Substitutions in a minibinder against a cupin domain protein

The target is a cupin type-2 domain-containing protein from Pleosporales.

Target sequence: MTIHERPPCTPVEGILMRIFIDDSQPASSPAHRWTETTWEGKGKLFKVPLHWHQYHDEFITVLEGEMDVYHDDEWKRVTPNDGTLFVKRTTVHGFTGVPGVKVVFKEAINPDGDYKEAFFRDMGQQNPPGFWLVMRAFYDWDVAISLGRWSPKWLDSLFITVLGGIAKMLAPPKLVEAELPK

Starting minibinder sequence: GDYFKGISNPLDLIEAFQIAFDAIERGDDDAEEIIDELEEYMKEEFPDELFLVDFLRELYRLRR

Co-folded model of the target and the binder:
Amino acid sequence: MTIHERPPCTPVEGILMRIFIDDSQPASSPAHRWTETTWEGKGKLFKVPLHWHQYHDEFITVLEGEMDVYHDDEWKRVTPNDGTLFVKRTTVHGFTGVPGVKVVFKEAINPDGDYKEAFFRDMGQQNPPGFWLVMRAFYDWDVAISLGRWSPKWLDSLFITVLGGIAKMLAPPKLVEAELPK
Amino acid sequence: GDYFKGISNPLDLIEAFQIAFDAIERGDDDAEEIIDELEEYMKEEFPDELFLVDFLRELYRLRR
Repeated sequence: MTIHERPPCTPVEGILMRIFIDDSQPASSPAHRWTETTWEGKGKLFKVPLHWHQYHDEFITVLEGEMDVYHDDEWKRVTPNDGTLFVKRTTVHGFTGVPGVKVVFKEAINPDGDYKEAFFRDMGQQNPPGFWLVMRAFYDWDVAISLGRWSPKWLDSLFITVLGGIAKMLAPPKLVEAELPK
Repeated sequence: GDYFKGISNPLDLIEAFQIAFDAIERGDDDAEEIIDELEEYMKEEFPDELFLVDFLRELYRLRR
């Protein structure tokens, strides 16, 4: 057996994240570890605010349904027919579901690691996560908020560094690998 | 308007802040209305985070 599933998580209400590891793939491959995220198309609209990552790339594939993805300075409707979208580090991106439409999408990362799972479980320390927990998790797990279309990246970094620094005093401490479910 | 109807968690608040910031940055004619509306929603749902509105108002003042 080469593919196994780690315990799923619910990073925010209405969103189910399943986490997969393929032991037949080298750890250097984006095919080694991925998530599959489901929004049933009901209730609160699925949204991920515009953000970027300093140190990792993402590979995004819609497996079922459709959603809108911000990439290359525009929103695009993405379906399974579009294949895998490569989001190079420092590229601003975000997601919006389509009301009434179920979506399942796959997300893989480069370099490989458990930090995406750790990020979502860290935010899940509170349900729903409080503002300072979100700021601390964004800071700790390589997530910078895109402030505006023309804001420079250094300003985005400063914003999250300041708020993340404050958040370290106000939020639960970072979840470490040893505390992840087995 | 209805810029911020449905804010219920911190991710919604982040998106709302981004909308207001972008309006200020663009010099949008309704930027102040957007800030006022955000403040109104935050007073009910996120009163402890109102310092974000203070930041937006100072940014608006400097951009004028």

All structures and binding changes described here are computational predictions, not experimental observations.

1. We begin with Glu15Asp and Phe21Met in the binder's first helix, taking the starting design as the reference. Glu15 forms a salt bridge with target Lys47, and Phe21 rests on target Leu147 and Gly148. Predicted binding is reduced. Asp15 keeps the bridge, but Met21 reaches only Leu147, and binder Glu25 loses its hydrogen bonds to target Trp150 and Ser151. The smaller side chains may fit less snugly, though we cannot apportion the loss from this pair.

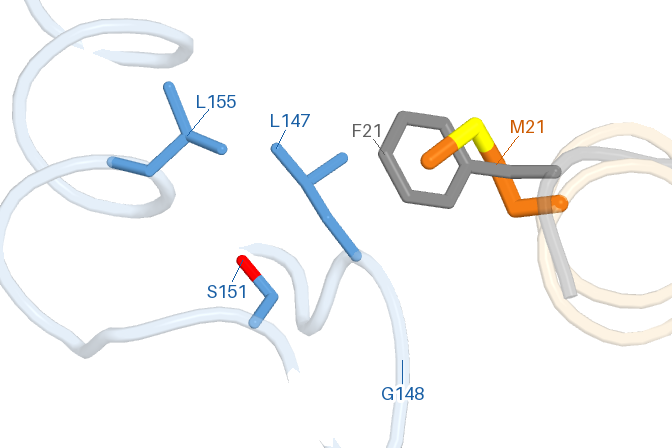
Phe21Met beside target Leu147, Gly148, Ser151 and Leu155, with the old side chain gray, the new one orange and the target blue. Here and below, any dashes link polar atoms that lie close in one sampled model; the text follows the consensus of the predictions, so the two can differ.

2. Binder residues Glu49, in a loop, and Leu52, in the third helix, both lie against target Phe131. Combining Glu49Asp with Leu52Ile is predicted to be very harmful. Both replacements still touch Phe131, and Asp49 hydrogen-bonds to its backbone, but binder Pro10 leaves target Gly130, Phe131 and Val134. Reshaping this corner may disturb the packing next door.

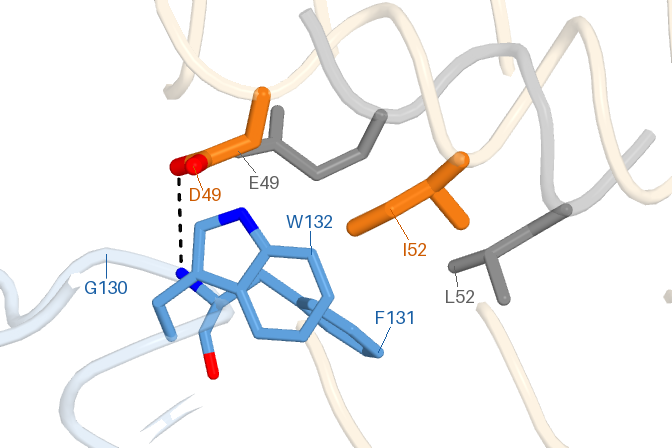
Glu49Asp and Leu52Ile with target Gly130, Phe131 and Trp132.

3. Now take Glu15Lys with Phe17Trp. The glutamate pairs with target Lys47, while the phenylalanine sits against target Leu147 and Phe159. Predicted binding is sharply reduced. No reliable bound arrangement emerges, so we have no new contacts to inspect. Repulsion between the lysines and crowding by the tryptophan are both plausible causes.

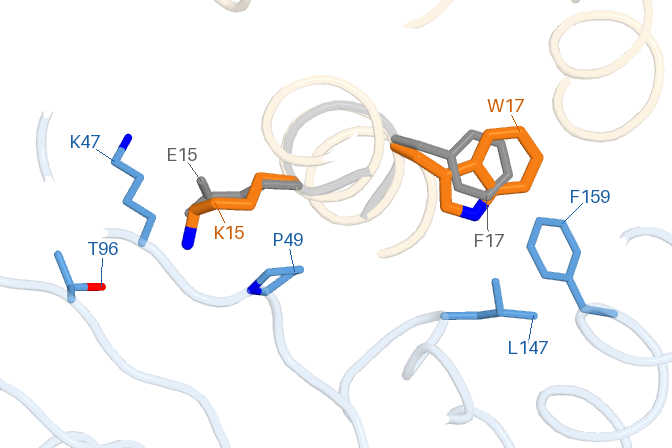
Glu15Lys and Phe17Trp with target Lys47, Pro49, Leu147 and Phe159.

4. The next variant carries Pro10Ala and Gln18Phe, both in the first helix. Pro10 covers target Gly130, Phe131 and Val134; Gln18 touches target Ile145 and hydrogen-bonds to the backbone of Leu50 and Ser146. Here predicted binding is greatly reduced. The binder docks differently, with Ala10 on Phe131 and Val134 and Phe18 against target Phe159. A phenyl ring cannot replace the amide's hydrogen bonds, which may explain the shift, although the alanine could contribute.

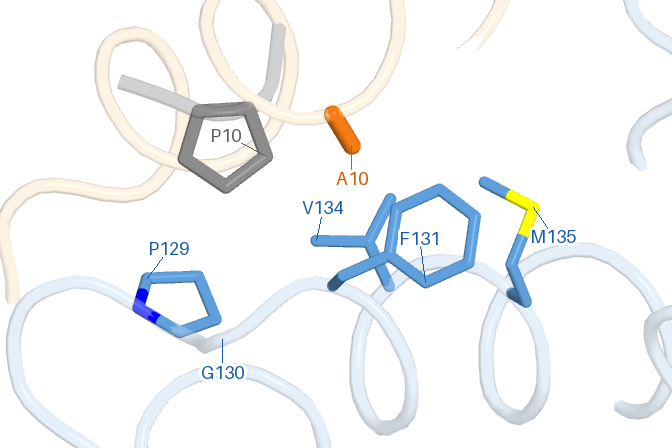
Pro10Ala with target Pro129, Gly130, Phe131, Val134 and Met135.

5. Consider Glu15Asp alone, shortening the side chain that both lies along target Lys47 and pairs with its charge. This is predicted to be harmful. The salt bridge survives, but the packing against Lys47 goes, as does the contact of binder Phe17 with target Leu147. Length seems to matter along with charge, and this substitution could account for the loss in the first variant.

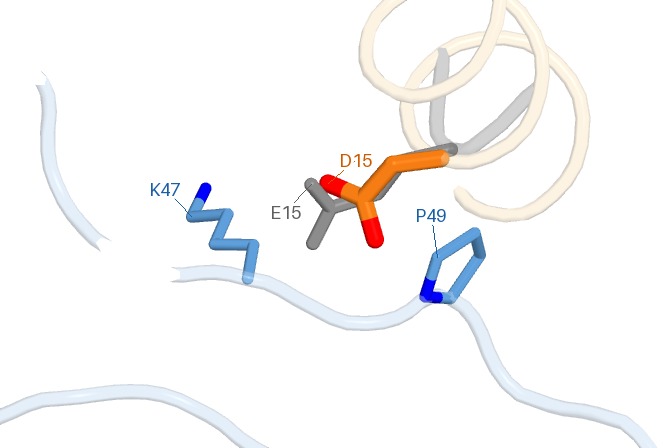
Glu15Asp with target Lys47 and Pro49.

6. Glu49Asn puts a shorter, neutral side chain where the binder's glutamate leans on target Phe131. Predicted binding is reduced. Asn49 still touches that ring, so the contacts offer no clear explanation, although aspartate, from the second variant, is similarly short.

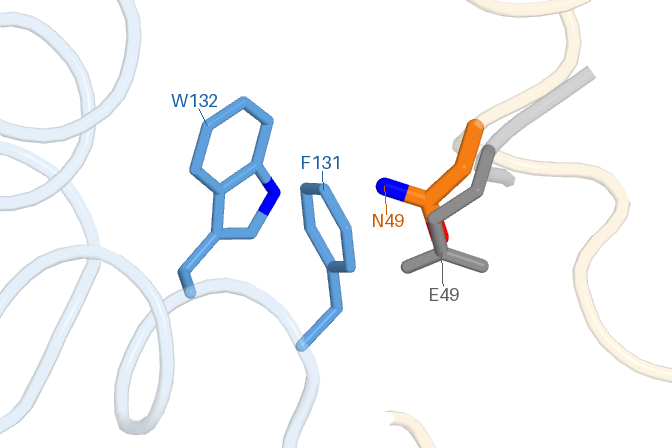
Glu49Asn with target Phe131 and Trp132.

7. We next pair Glu49Gln with Arg63Leu. Glu49 touches target Phe131, whereas Arg63, in the third helix, has no lasting contact with the target. Predicted binding is improved, and this variant becomes the reference. Gln49 stays on Phe131, and Leu63 makes no stable contact either. Glutamine may suit the aromatic surface by shedding the charge while keeping the length, but the gain could also come indirectly from Leu63.

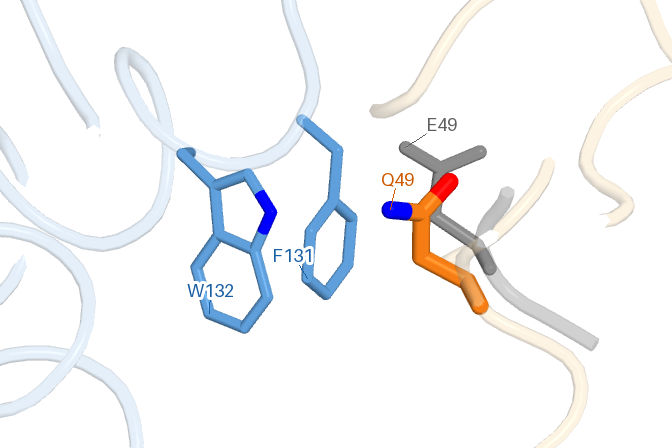
Glu49Gln with target Phe131 and Trp132.

8. Ser8Asp and Pro10Val sit where a binder loop enters the first helix. In the reference, Ser8 only grazes target Lys44, and Pro10 lies on target Pro129, Gly130, Phe131 and Val134. The pair is predicted to be helpful, and we carry both forward. Asp8 forms a salt bridge with Lys44, while Val10 keeps the proline's partners except Pro129. The added charge pairing is a likely reason, though valine's nonpolar branches may also fit well.

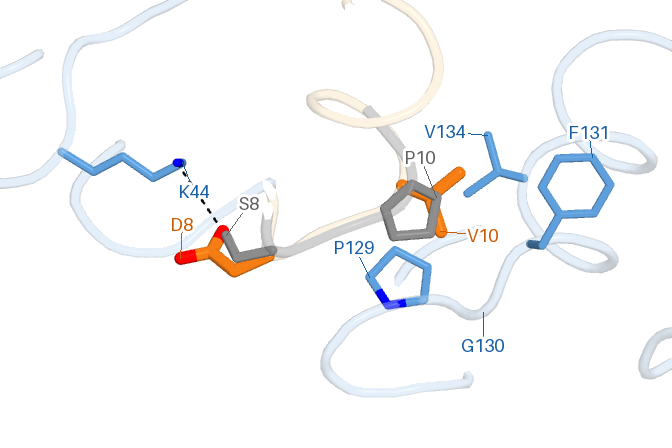
Ser8Asp and Pro10Val with target Lys44, Pro129, Gly130, Phe131 and Val134.

9. Glu15Tyr and Asp22Ile replace acidic residues on the first helix. Glu15 bridges to target Lys47, and Asp22 hydrogen-bonds to the backbone of target Arg149. For this variant, predicted binding is reduced. Tyr15 settles on target Pro49 and Ile22 on Gly148, while binder Asp12 picks up a bridge to Lys47. These new contacts apparently do not make up for the original ones.

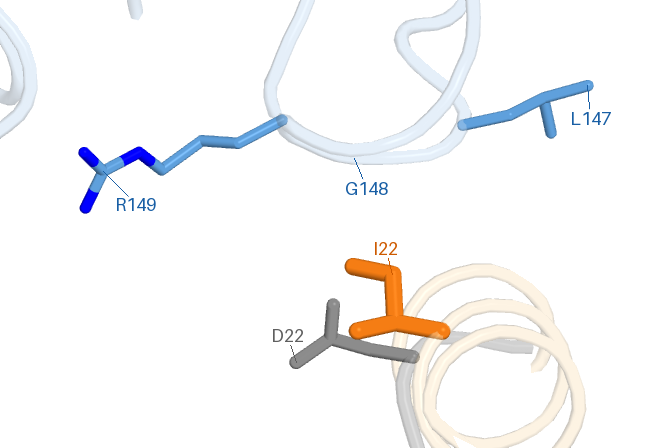
Asp22Ile with target Leu147, Gly148 and Arg149.

10. Asp22Lys reverses the charge of the binder residue that hydrogen-bonds to the target's Arg149 backbone. Predicted binding is essentially unchanged, and we keep the reference. Lys22 gives up the bond and rests on target Gly148. That bond therefore looks dispensable, which points toward Glu15Tyr as the costlier half of the previous pair.

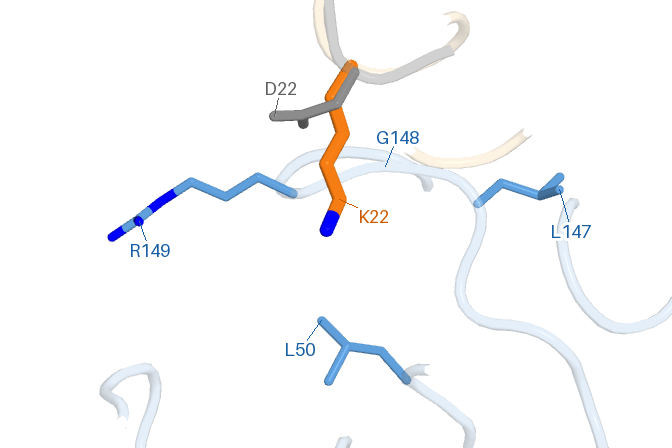
Asp22Lys with target Leu50, Leu147, Gly148 and Arg149.

11. Ile7Tyr changes a binder loop residue with no persistent target contact. With this substitution alone, predicted binding is improved, so Tyr7 joins the reference. The tyrosine only brushes target Lys47. It may steady the loop near the target's lysines, but such a light contact does not really explain the gain.

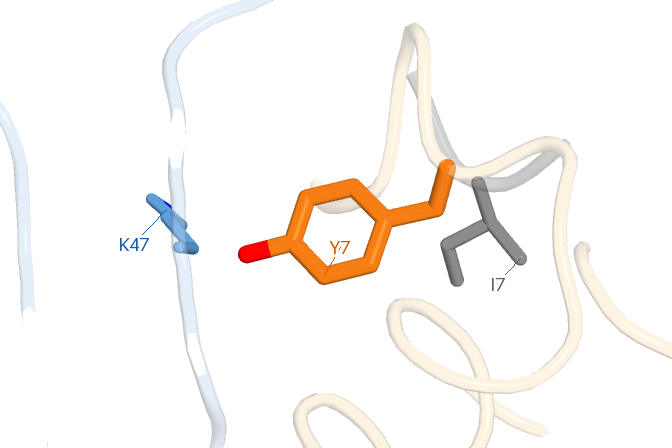
Ile7Tyr with target Lys47.

12. Phe17Asn puts a small polar side chain in place of the binder ring lying on target Leu147 and Phe159. It is predicted to be harmless, without a clear gain, and the reference stands. Asn17 scarcely reaches Leu147, and binder Ile14 loses target Met135, but binder Phe21 and Asp22 find additional contacts along the target's loop. That rearrangement may offset the missing ring.

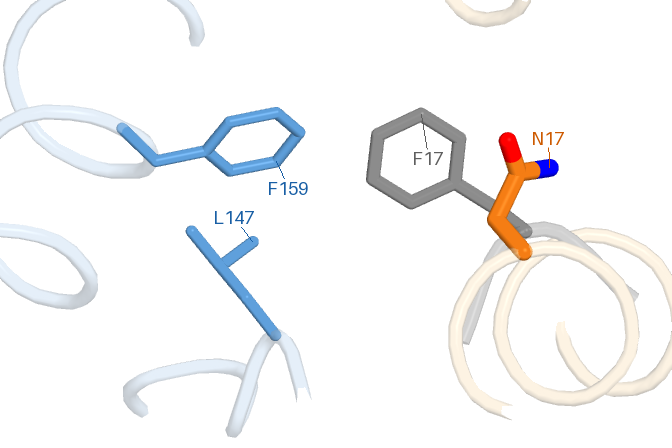
Phe17Asn with target Leu147 and Phe159.

13. Next come Leu11Ala and Glu25Gln, at opposite ends of the first helix. Leu11 touches target Pro49; Glu25 lies against the target loop and hydrogen-bonds to the backbone of Arg149, Trp150 and Ser151. Together they are predicted to be harmful. Ala11 still meets Pro49, while Gln25 retains only its packing on Trp150. Either the smaller nonpolar surface or the lost bonds might be responsible, and this pair cannot separate them.

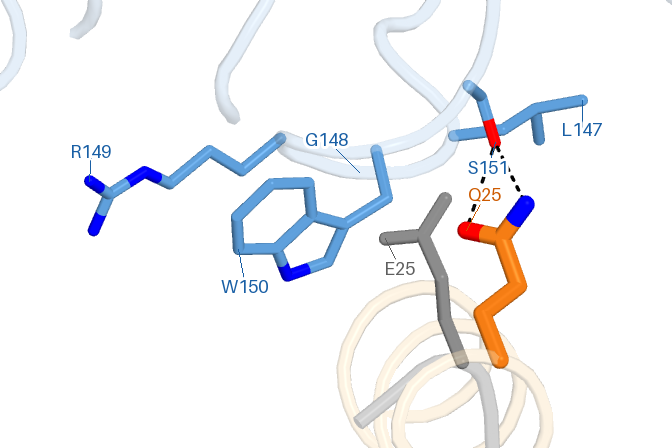
Glu25Gln with the target loop from Leu147 to Ser151.

14. This variant combines Ile14Leu and Arg26Glu in the first helix. Ile14 nestles among target Pro49, Met135, Phe138 and Ile145, while Arg26 just skims target Trp150. Predicted binding is about the same, so neither is retained. Leu14 keeps all those partners but Pro49, and Glu26 remains peripheral. The hydrophobic patch seems to accept either isomer.

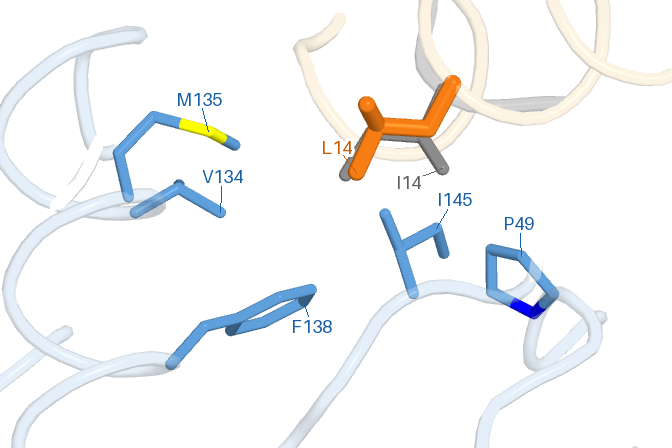
Ile14Leu with target Pro49, Val134, Met135, Phe138 and Ile145.

15. Asp22Glu lengthens the binder side chain that hydrogen-bonds to the backbone of target Arg149. Predicted binding is effectively unchanged, and Asp22 stays. Glu22 makes only glancing contact with target Leu147 and Arg149, again suggesting that little depends on this bond.

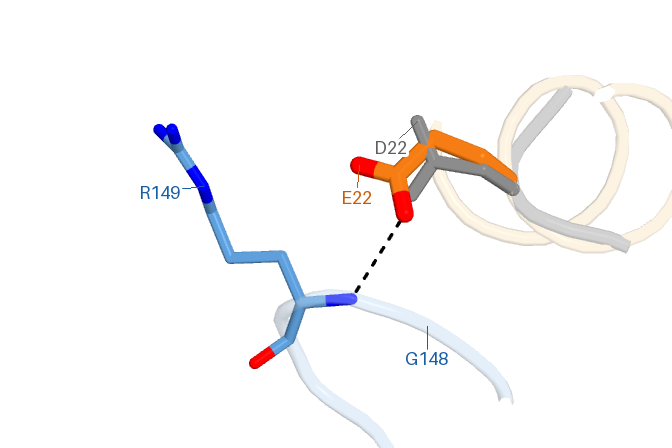
Asp22Glu with target Gly148 and Arg149.

16. Leu52Trp enlarges the third-helix residue that sits on target Phe131. The substitution is predicted to be severely harmful. Trp52 lies against target Phe159 and Leu163 instead, and neighboring binder Phe51 loses its hold on Phe131, Trp132 and Leu163. The bulky indole probably cannot fit the leucine's space and displaces its neighbor.

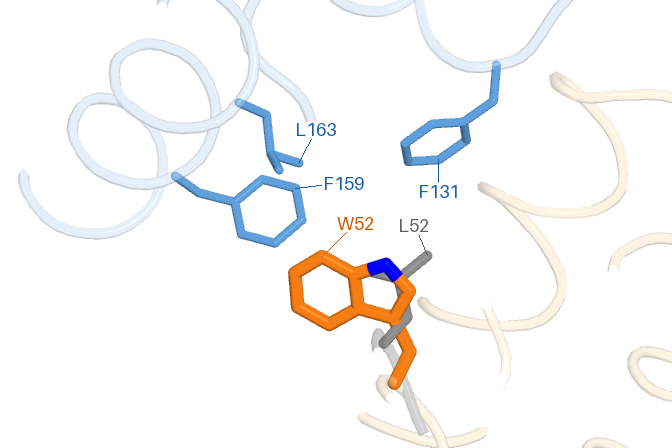
Leu52Trp with target Phe131, Phe159 and Leu163.

17. Asp22Ser and Glu25Ala trim the binder's acids facing the target loop. Asp22 hydrogen-bonds to the backbone of Arg149, and Glu25 to that of Arg149, Trp150 and Ser151. Predicted binding is largely unchanged, leaving the reference in place. Ser22 hardly touches target Leu147 and Gly148, and Ala25 has no sustained contact. These bonds may add little because water can replace them. That makes Leu11Ala the likelier source of the loss in variant 13, though a penalty specific to Gln25 remains possible.

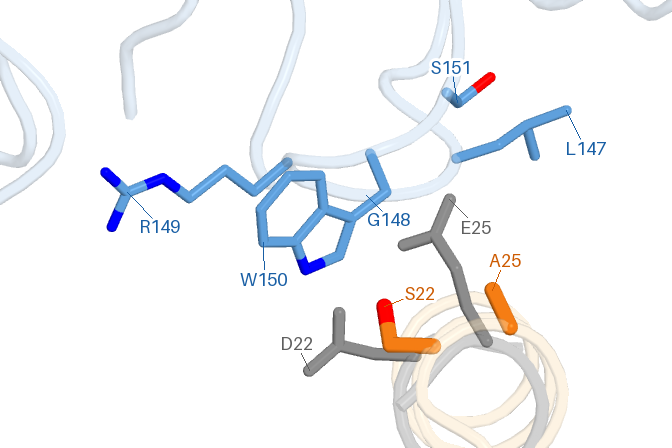
Asp22Ser and Glu25Ala with the target loop from Leu147 to Ser151.

The best design overall is variant 11, carrying Ile7Tyr, Ser8Asp, Pro10Val, Glu49Gln and Arg63Leu. Its predicted binding is greatly improved over the start, and its interface is modelled with confidence.

Final sequence: GDYFKGYDNVLDLIEAFQIAFDAIERGDDDAEEIIDELEEYMKEEFPDQLFLVDFLRELYRLLR

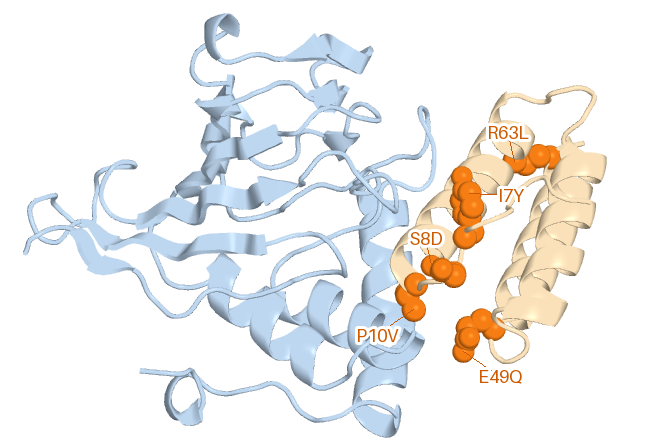
The final complex, with the target pale blue, the binder pale orange and the side chains that differ from the start as orange spheres.

So what does this target want? The predictions favor nonpolar side chains of the right size over its hydrophobic surface. Binder Val10, Leu13, Phe51 and Leu52 gather around target Phe131, with the long, neutral Gln49 alongside. Isoleucine or leucine at binder position 14 covers target Met135, Phe138 and Ile145. Leu11 on target Pro49 and Phe21 on Leu147 look worth keeping, although neither is tested alone.

Among the polar contacts, the predictions favor acids facing the target's lysines: binder Asp8 and Asp12 at Lys44, and a full-length Glu15 at Lys47. They also favor tyrosine at binder position 7, for unclear reasons, and tentatively Gln18 for its bonds to the target backbone. Binder positions 17, 22, 25 and 26 appear more forgiving, each accepting at least one quite different side chain. What the predictions advise against is shortening Glu15 or removing its negative charge, placing a short polar residue at position 49, and putting tryptophan in place of Leu52.